Client: Here is the target, a PaaI family thioesterase: MADLRLDGNDAGVATPPNYPHAIDIFRRLDGLEALGMMQRGEVPVTNITRWMNFSLETVERGHVVFGMVPHEELYNLIGSVHGGIITTLMDNALGCSVQSLLPAGQVATTMDLHTRFHRPVTAATGKVFADARVVHAGRRTATSEAHLVDANGTVYATGTSTLMILVDQPNR

And here is the starting minibinder: STYSILEMVLEAVAQIEEKYGPGSVPTELLDDMLVDLEEEMGDPAFFSSNRELPQEEKEKLVAILVKKYEEAVQ

Backbone model:
């Protein structure tokens, strides 16, 4: 399977199957415990987290921080990290902050996601952190907010998300 | 798929906001409506990531959620 590059386009690079899916760990463990194991490297992080090289910096009940190191391959046309990349980092933190509150067998899924960009992020910025905290959690919905900050606490973006809480049962 | 339940809820919110304006569904009210629907369905796993809803059932549930909203705001 490895080394077969049959179609030759950049999107055609074979990737390993994502098996097992991260959702299996959240079926068996409380979200806080599962995220803690991911942070400590005891179980794999999600594929998007690994592929984007995001780091899981903080895992606390209702509070999750993801980090990334900006680089020029992430730039938009005018020379700063693409807003979609920043939003992906923020979405990870927002969603996982809610997931950290959930018992085994429940998962959070994004209903909406809003991001505002205040300062451009470049390679010169250094490591940035999407710091997310749950604002409100009900039985079937939750809201979370996040700030994207650098090591000095300068804010580059803010975001909010509303999430739906679903029961996740294994397939038979 | 994980999308049937989410799609149904998003459609209900979209219909309510189309009729009553953007931002007309506070998150706490939405939570109450979903919990109430779950209780009516009698299935503690009704809001399941893998529940598939035929289009006809999805439309029925959307109408129920819209009605619950309208009753709550009267």
């Amino acid at each position: 399977m490895a080394d077969l590059r049959l179609d030759g386009n950049d999107a055609g690079v074979a990737t390993p199957p994502n098996y097992p899916h991260a959702i299996d760990i959240f079926r068996r463990l409380d979200g806080l415990e599962a995220l803690g194991m991911m942070q400590r490297g005891e179980v794999p992080v999600t594929n998007i987290t690994r592929w984007m090289n995001f780091s899981l910096e903080t895992v606390e009940r209702g509070h999750v921080v993801f980090g990334m190191v900006p680089h020029e391959e992430l730039y938009n046309l005018i020379g700063s990290v693409h807003g979609g990349i920043i939003t992906t980092l923020m979405d990870n933190a927002l969603g996982c902050s809610v997931q950290s509150l959930l018992p085994a067998g429940q998962v959070a899924t994004t209903m909406d996601l809003h991001t505002r960009f205040h300062r451009p992020v470049t390679a010169a910025t250094g490591k940035v952190f999407a710091d997310a905290r749950v604002v409100h959690a009900g039985r079937r919905t939750a809201t979370s907010e996040a700030h994207l900050v650098d090591a000095n606490g300068t804010v580059y973006a803010t975001g909010t998300s509303t999430l739906m809480i679903l029961v996740d049962q294994p397939n038979r | 798929s994980t999308y049937s339940i989410l799609e149904m809820v998003l459609e209900a919110v979209a219909q309510i906001e189309e009729k009553y304006g953007p931002g007309s569904v506070p998150t706490e009210l939405l939570d109450d409506m979903l919990v109430d629907l779950e209780e009516e369905m009698g299935d503690p796993a009704f809001f399941s990531s893998n529940r598939e809803l035929p289009q006809e059932e999805k439309e029925k549930l959307v109408a129920i959620l819209v009605k619950k909203y309208e009753e709550a705001v009267q």

How does it sit?

Consultant: Every structure and binding effect I describe comes from prediction rather than laboratory testing. Binder I5, L6, V9 and L10 in helix 1 rest on target strand residues T109, M111 and M164. Helix 2 lies against target G138 to T141, and the binder's following loop runs alongside target L166 to N171.

Client: Is S48R, in that loop, better, worse or the same for binding?

Consultant: Far worse, by prediction. Binder S48 only grazes target V167, yet with arginine no reliable pose emerges. That faint contact does not explain the loss.

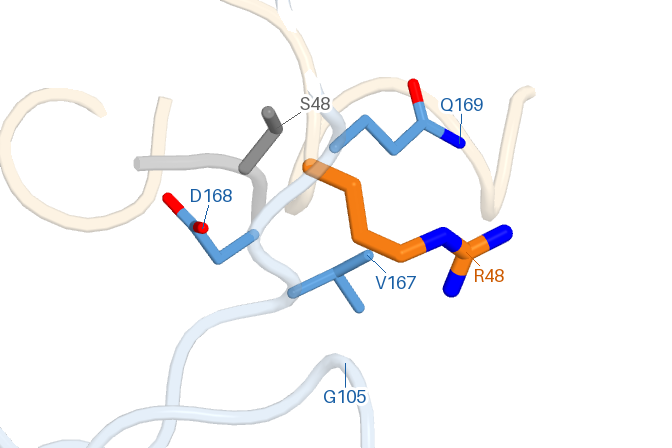
S48R overlaid on the earlier pose near target V167, D168 and Q169, with the old side chain gray, the new orange and target residues blue. These views use one predicted model apiece and draw its polar contacts as dashes; only those that persist from model to model count as bonds in the text.

Client: After V35E and A45H together, does the binder bind more or less avidly?

Consultant: Less avidly, the prediction suggests. Binder position 35 in helix 2 still touches target R139, and loop position 45 still touches target V167. The glutamate gains no salt bridge, but neither substitution can be singled out as the cause.

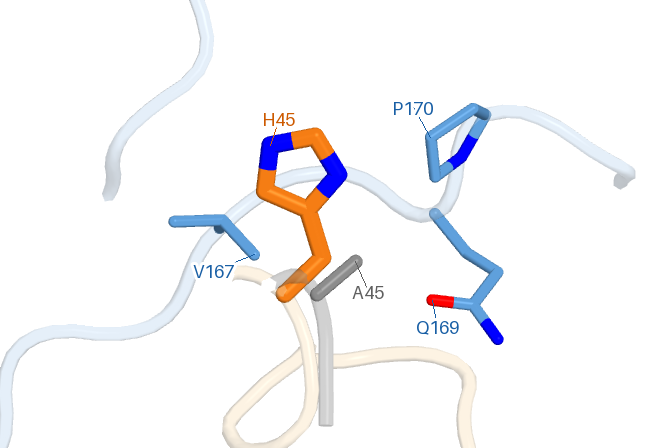
A45H beside target V167, Q169 and P170.

Client: How does predicted affinity change with A45M?

Consultant: It holds about steady. Methionine keeps alanine's contact with target V167 and also reaches Q169, to no clear benefit. The starting sequence remains our working design.

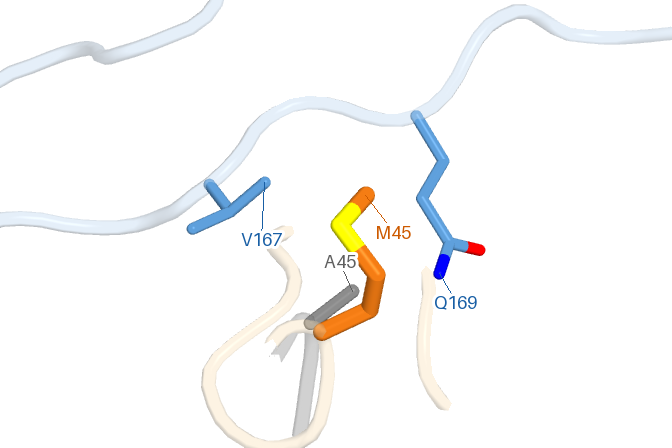
A45M with target V167 and Q169.

Client: Does F47Y make the association less stable?

Consultant: Yes, much less stable in the prediction. Binder F47, in the loop, lies against target R140 and M164, and its backbone hydrogen-bonds with that of V167. With tyrosine, the binder has no dependable placement. Only a hydroxyl is added, so I infer a site too snug or nonpolar for it.

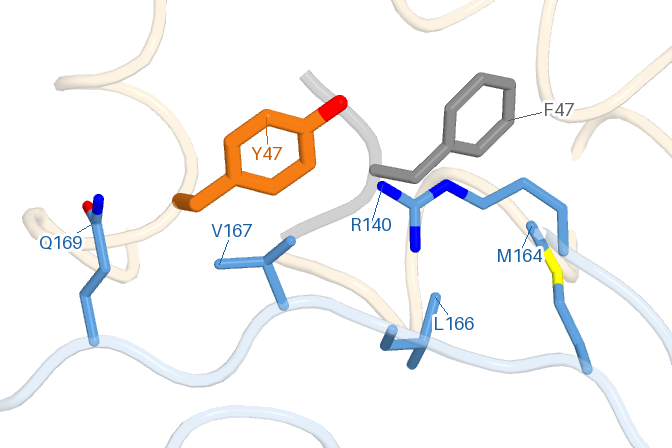
F47Y overlaid on the earlier pose, with target R140, M164, L166 and V167.

Client: Is N50E better, worse or the same?

Consultant: Predicted to be better. The binder's loop asparagine hydrogen-bonds to target N171 and the backbone of Q169. Glutamate trades those bonds for a salt bridge with target R27, which plausibly outweighs sitting near the like charge of target D168. N50E joins the working design.

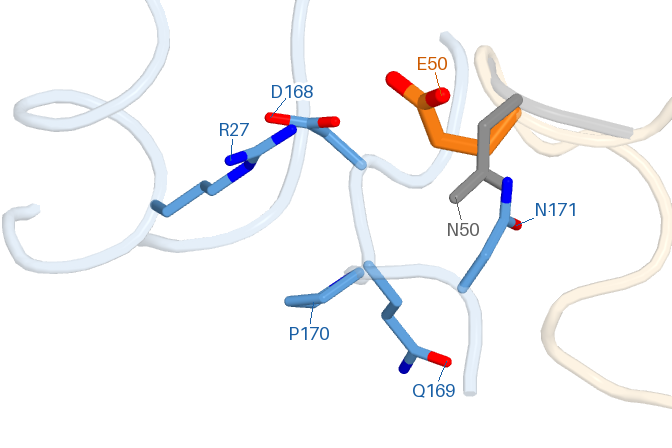
N50E among target R27, D168, Q169 and N171.

Client: Do L30Q and F47D together make binding more or less avid?

Consultant: Much less avid, as modelled. Binder L30 in helix 2 normally sits on target M111 and T141, and F47 on R140 and M164; the variant finds no convincing pose. Both substitutions make a hydrophobic contact polar, and either could be responsible.

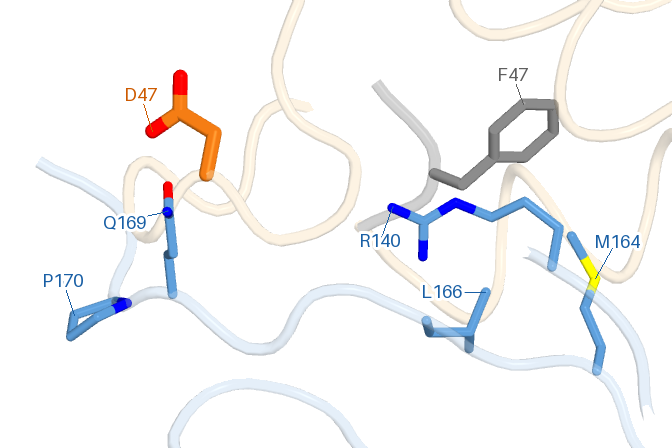
F47D overlaid on the earlier pose, near target R140, M164 and L166.

Client: What happens to predicted affinity with P44E and F47H?

Consultant: It falls sharply. Binder P44 only brushes target R140 and V167, while F47 is well engaged, and without them the pose is uncertain. Histidine may be too polar for the phenyl site, though losing proline could also loosen the loop.

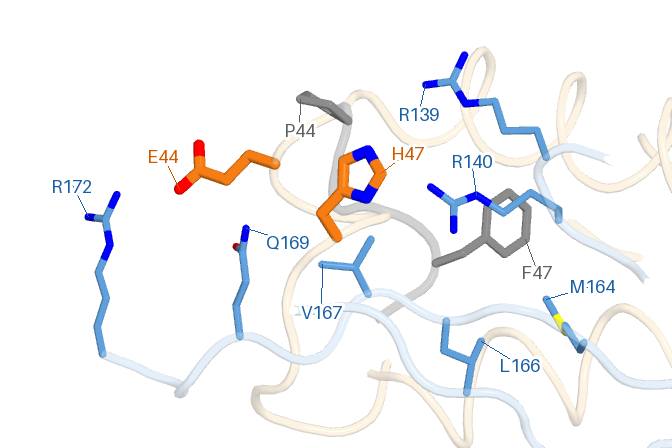
P44E and F47H overlaid on the earlier pose, with target R139, R140, M164 and V167.

Client: Does K67E destabilize the association?

Consultant: No, computed stability is about the same. Binder position 67, in helix 3, makes no lasting target contact with either charge. We keep the lysine.

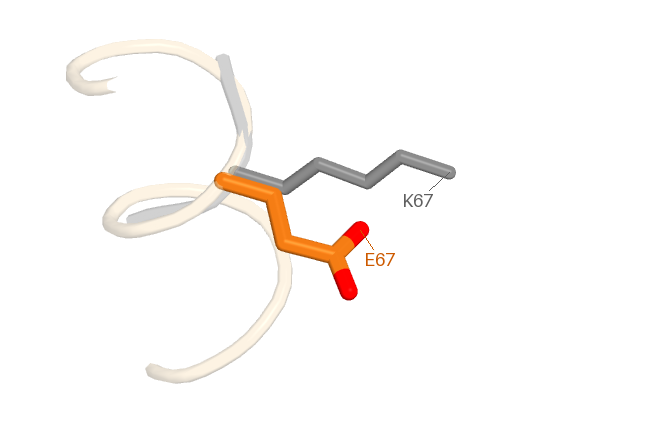
K67E, with no target residue close enough to draw.

Client: Are E38D and F47W together better, worse or the same?

Consultant: Far worse, according to the prediction. Binder E38 in helix 2 forms salt bridges with target R139 and R140 in the working design; the shorter aspartate keeps only R140. Tryptophan retains phenylalanine's contacts and adds packing against target V167, but binder A45 and S49 lose their contacts with that residue. Shorter reach or a crowded loop could each contribute.

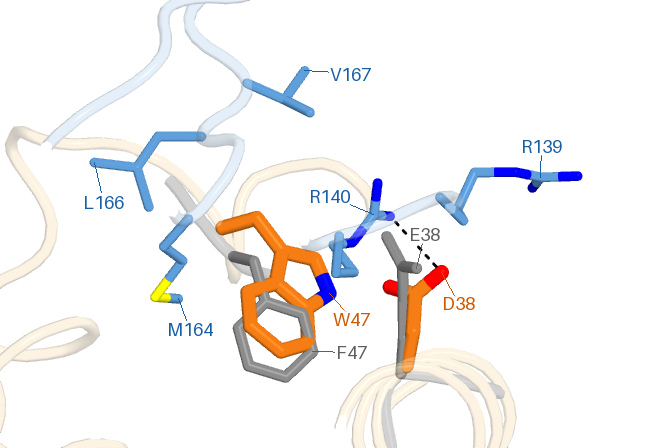
E38D and F47W with target R139, R140, M164 and V167.

Client: After A45T, is binding more or less avid?

Consultant: Apparently neither; predicted binding looks unchanged. Threonine meets target V167 just as alanine does, so this loop position seems to tolerate a small polar group. Alanine stays.

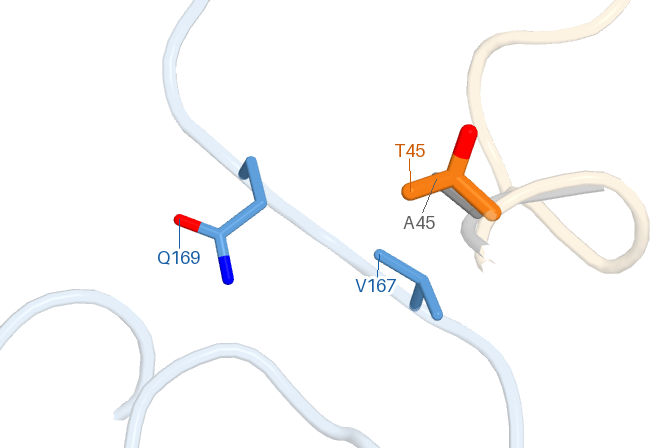
A45T beside target V167 and Q169.

Client: Describe the change in predicted affinity from D31E.

Consultant: It stays about level. Binder D31 in helix 2 touches target G138 and hydrogen-bonds to the backbone of R139, R140 and T141, plus the T141 side chain. Glutamate preserves all this and adds packing against R139. Either carboxylate length appears to suit this loop, and we keep aspartate.

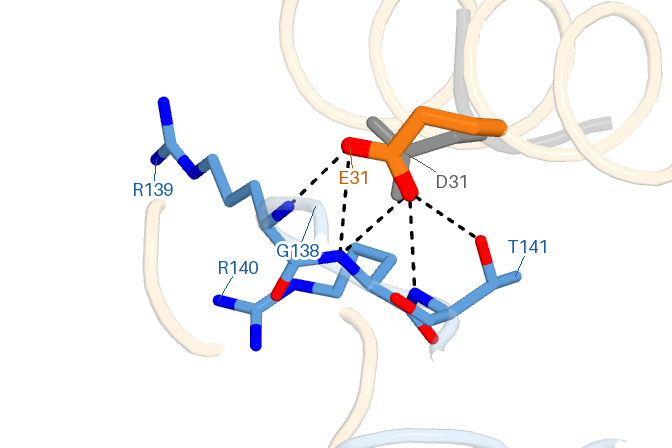
D31E against target G138, R139, R140 and T141.

Client: Does E50D make the association less stable?

Consultant: No, modelled stability is much the same. Aspartate gives up the salt bridge to target R27, but escapes the repulsion from D168 and touches R172. Binder T27 also gains a hydrogen bond to target T143. These shifts may cancel, so that particular bridge seems dispensable. E50 stays.

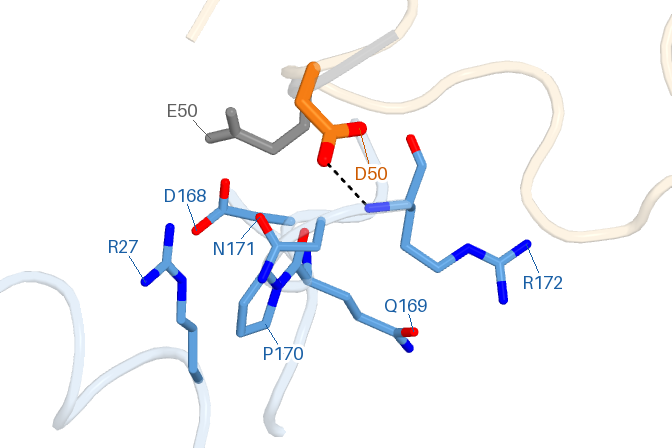
E50D with target R27, D168 and R172.

Client: Is E38S better, worse or the same?

Consultant: Predicted to be far worse. The salt bridges to target R139 and R140 vanish, and serine scarcely reaches R140. As the only substitution here, it suggests that those arginines need a long, acidic partner.

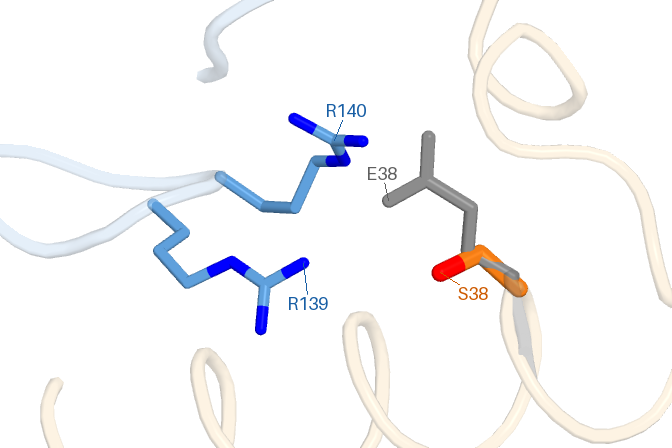
E38S facing target R139 and R140.

Client: With L34F, does the binder bind more or less avidly?

Consultant: Less avidly, on this prediction. Binder L34 in helix 2 rests on target R140; phenylalanine also reaches T141 and M164. More contact need not mean a better fit. The ring may crowd its neighbours, though the contacts alone do not explain the decline.

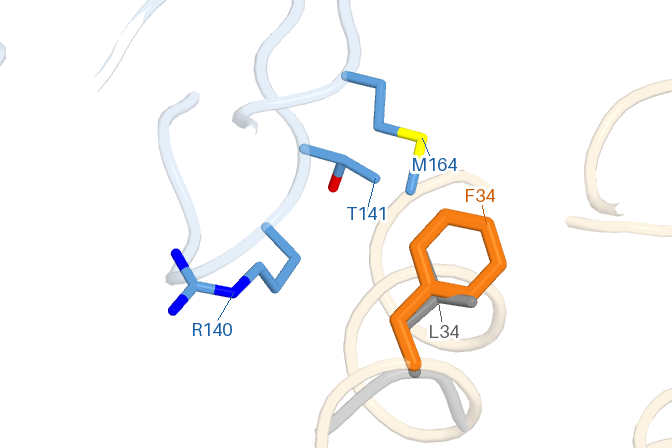
L34F against target R140, T141 and M164.

Client: What do A45F and K58M together do to predicted affinity?

Consultant: It rises. Where alanine touches only target V167, phenylalanine spreads across V167, D168 and Q169. Binder S48 gains a hydrogen bond to target D168, and binder S49 gains one to target R27 while losing its backbone bond with V167. Binder position 58, in helix 3, has no persistent target contact before or after. The ring is the likelier cause, but this trial cannot separate them. Both enter the working design.

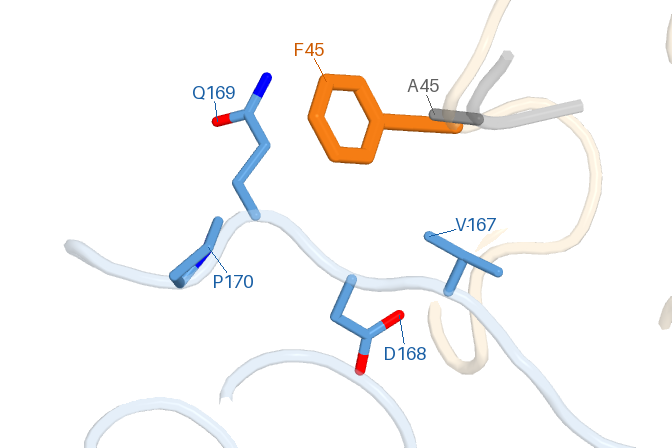
A45F alongside target V167, D168, Q169 and P170.

Client: Does P44W make the association less stable?

Consultant: Yes, it is expected to become less stable. Tryptophan only skims target V167, as proline does, and binder S49 loses its packing against target L166. Proline may help shape the loop, so it stays.

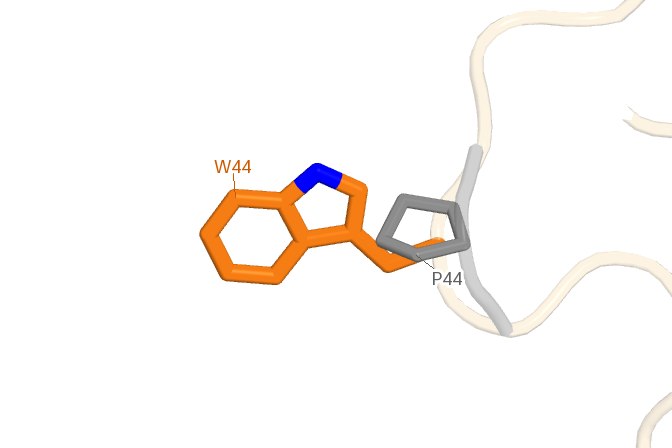
P44W, with no target residue near enough to draw.

Client: Which design is best overall?

Consultant: The one carrying A45F, N50E and K58M, predicted to bind far better than the start, with a confidently modelled interface. Its sequence is: STYSILEMVLEAVAQIEEKYGPGSVPTELLDDMLVDLEEEMGDPFFFSSERELPQEEMEKLVAILVKKYEEAVQ

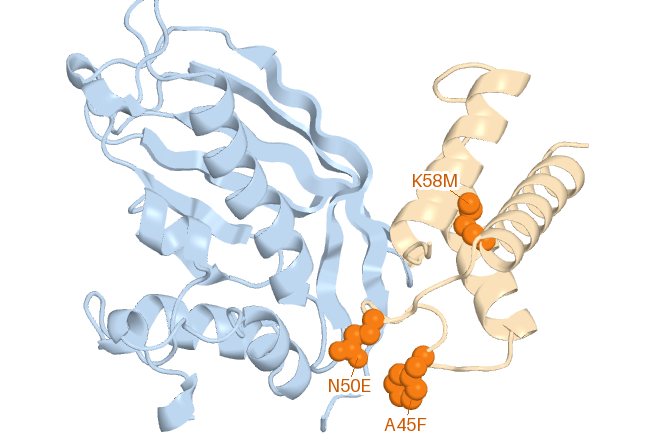
The final complex, target pale blue and binder pale orange, with side chains that differ from the start as orange spheres.

Client: So what does this target want from a binder?

Consultant: The predictions favor acids facing its basic loops: either carboxylate at binder 31 for the backbone of target R139 to T141, and glutamate at binder 38 for R140. They also favor an acid at binder 50, near target R27 and R172.

They favor phenylalanine at binder 47 against target R140 and M164, leucine at 34, and probably an aromatic ring at the more tolerant position 45, over target V167 to Q169. Binder I5, L6, V9, L10 and L30 cover the largely hydrophobic patch around target M111 and M164, though none is tested alone.

They disfavor tyrosine at binder 47, where every other replacement tried also fares badly, albeit alongside a second substitution. They likewise disfavor serine at 38, phenylalanine at 34, tryptophan at 44 and arginine at 48.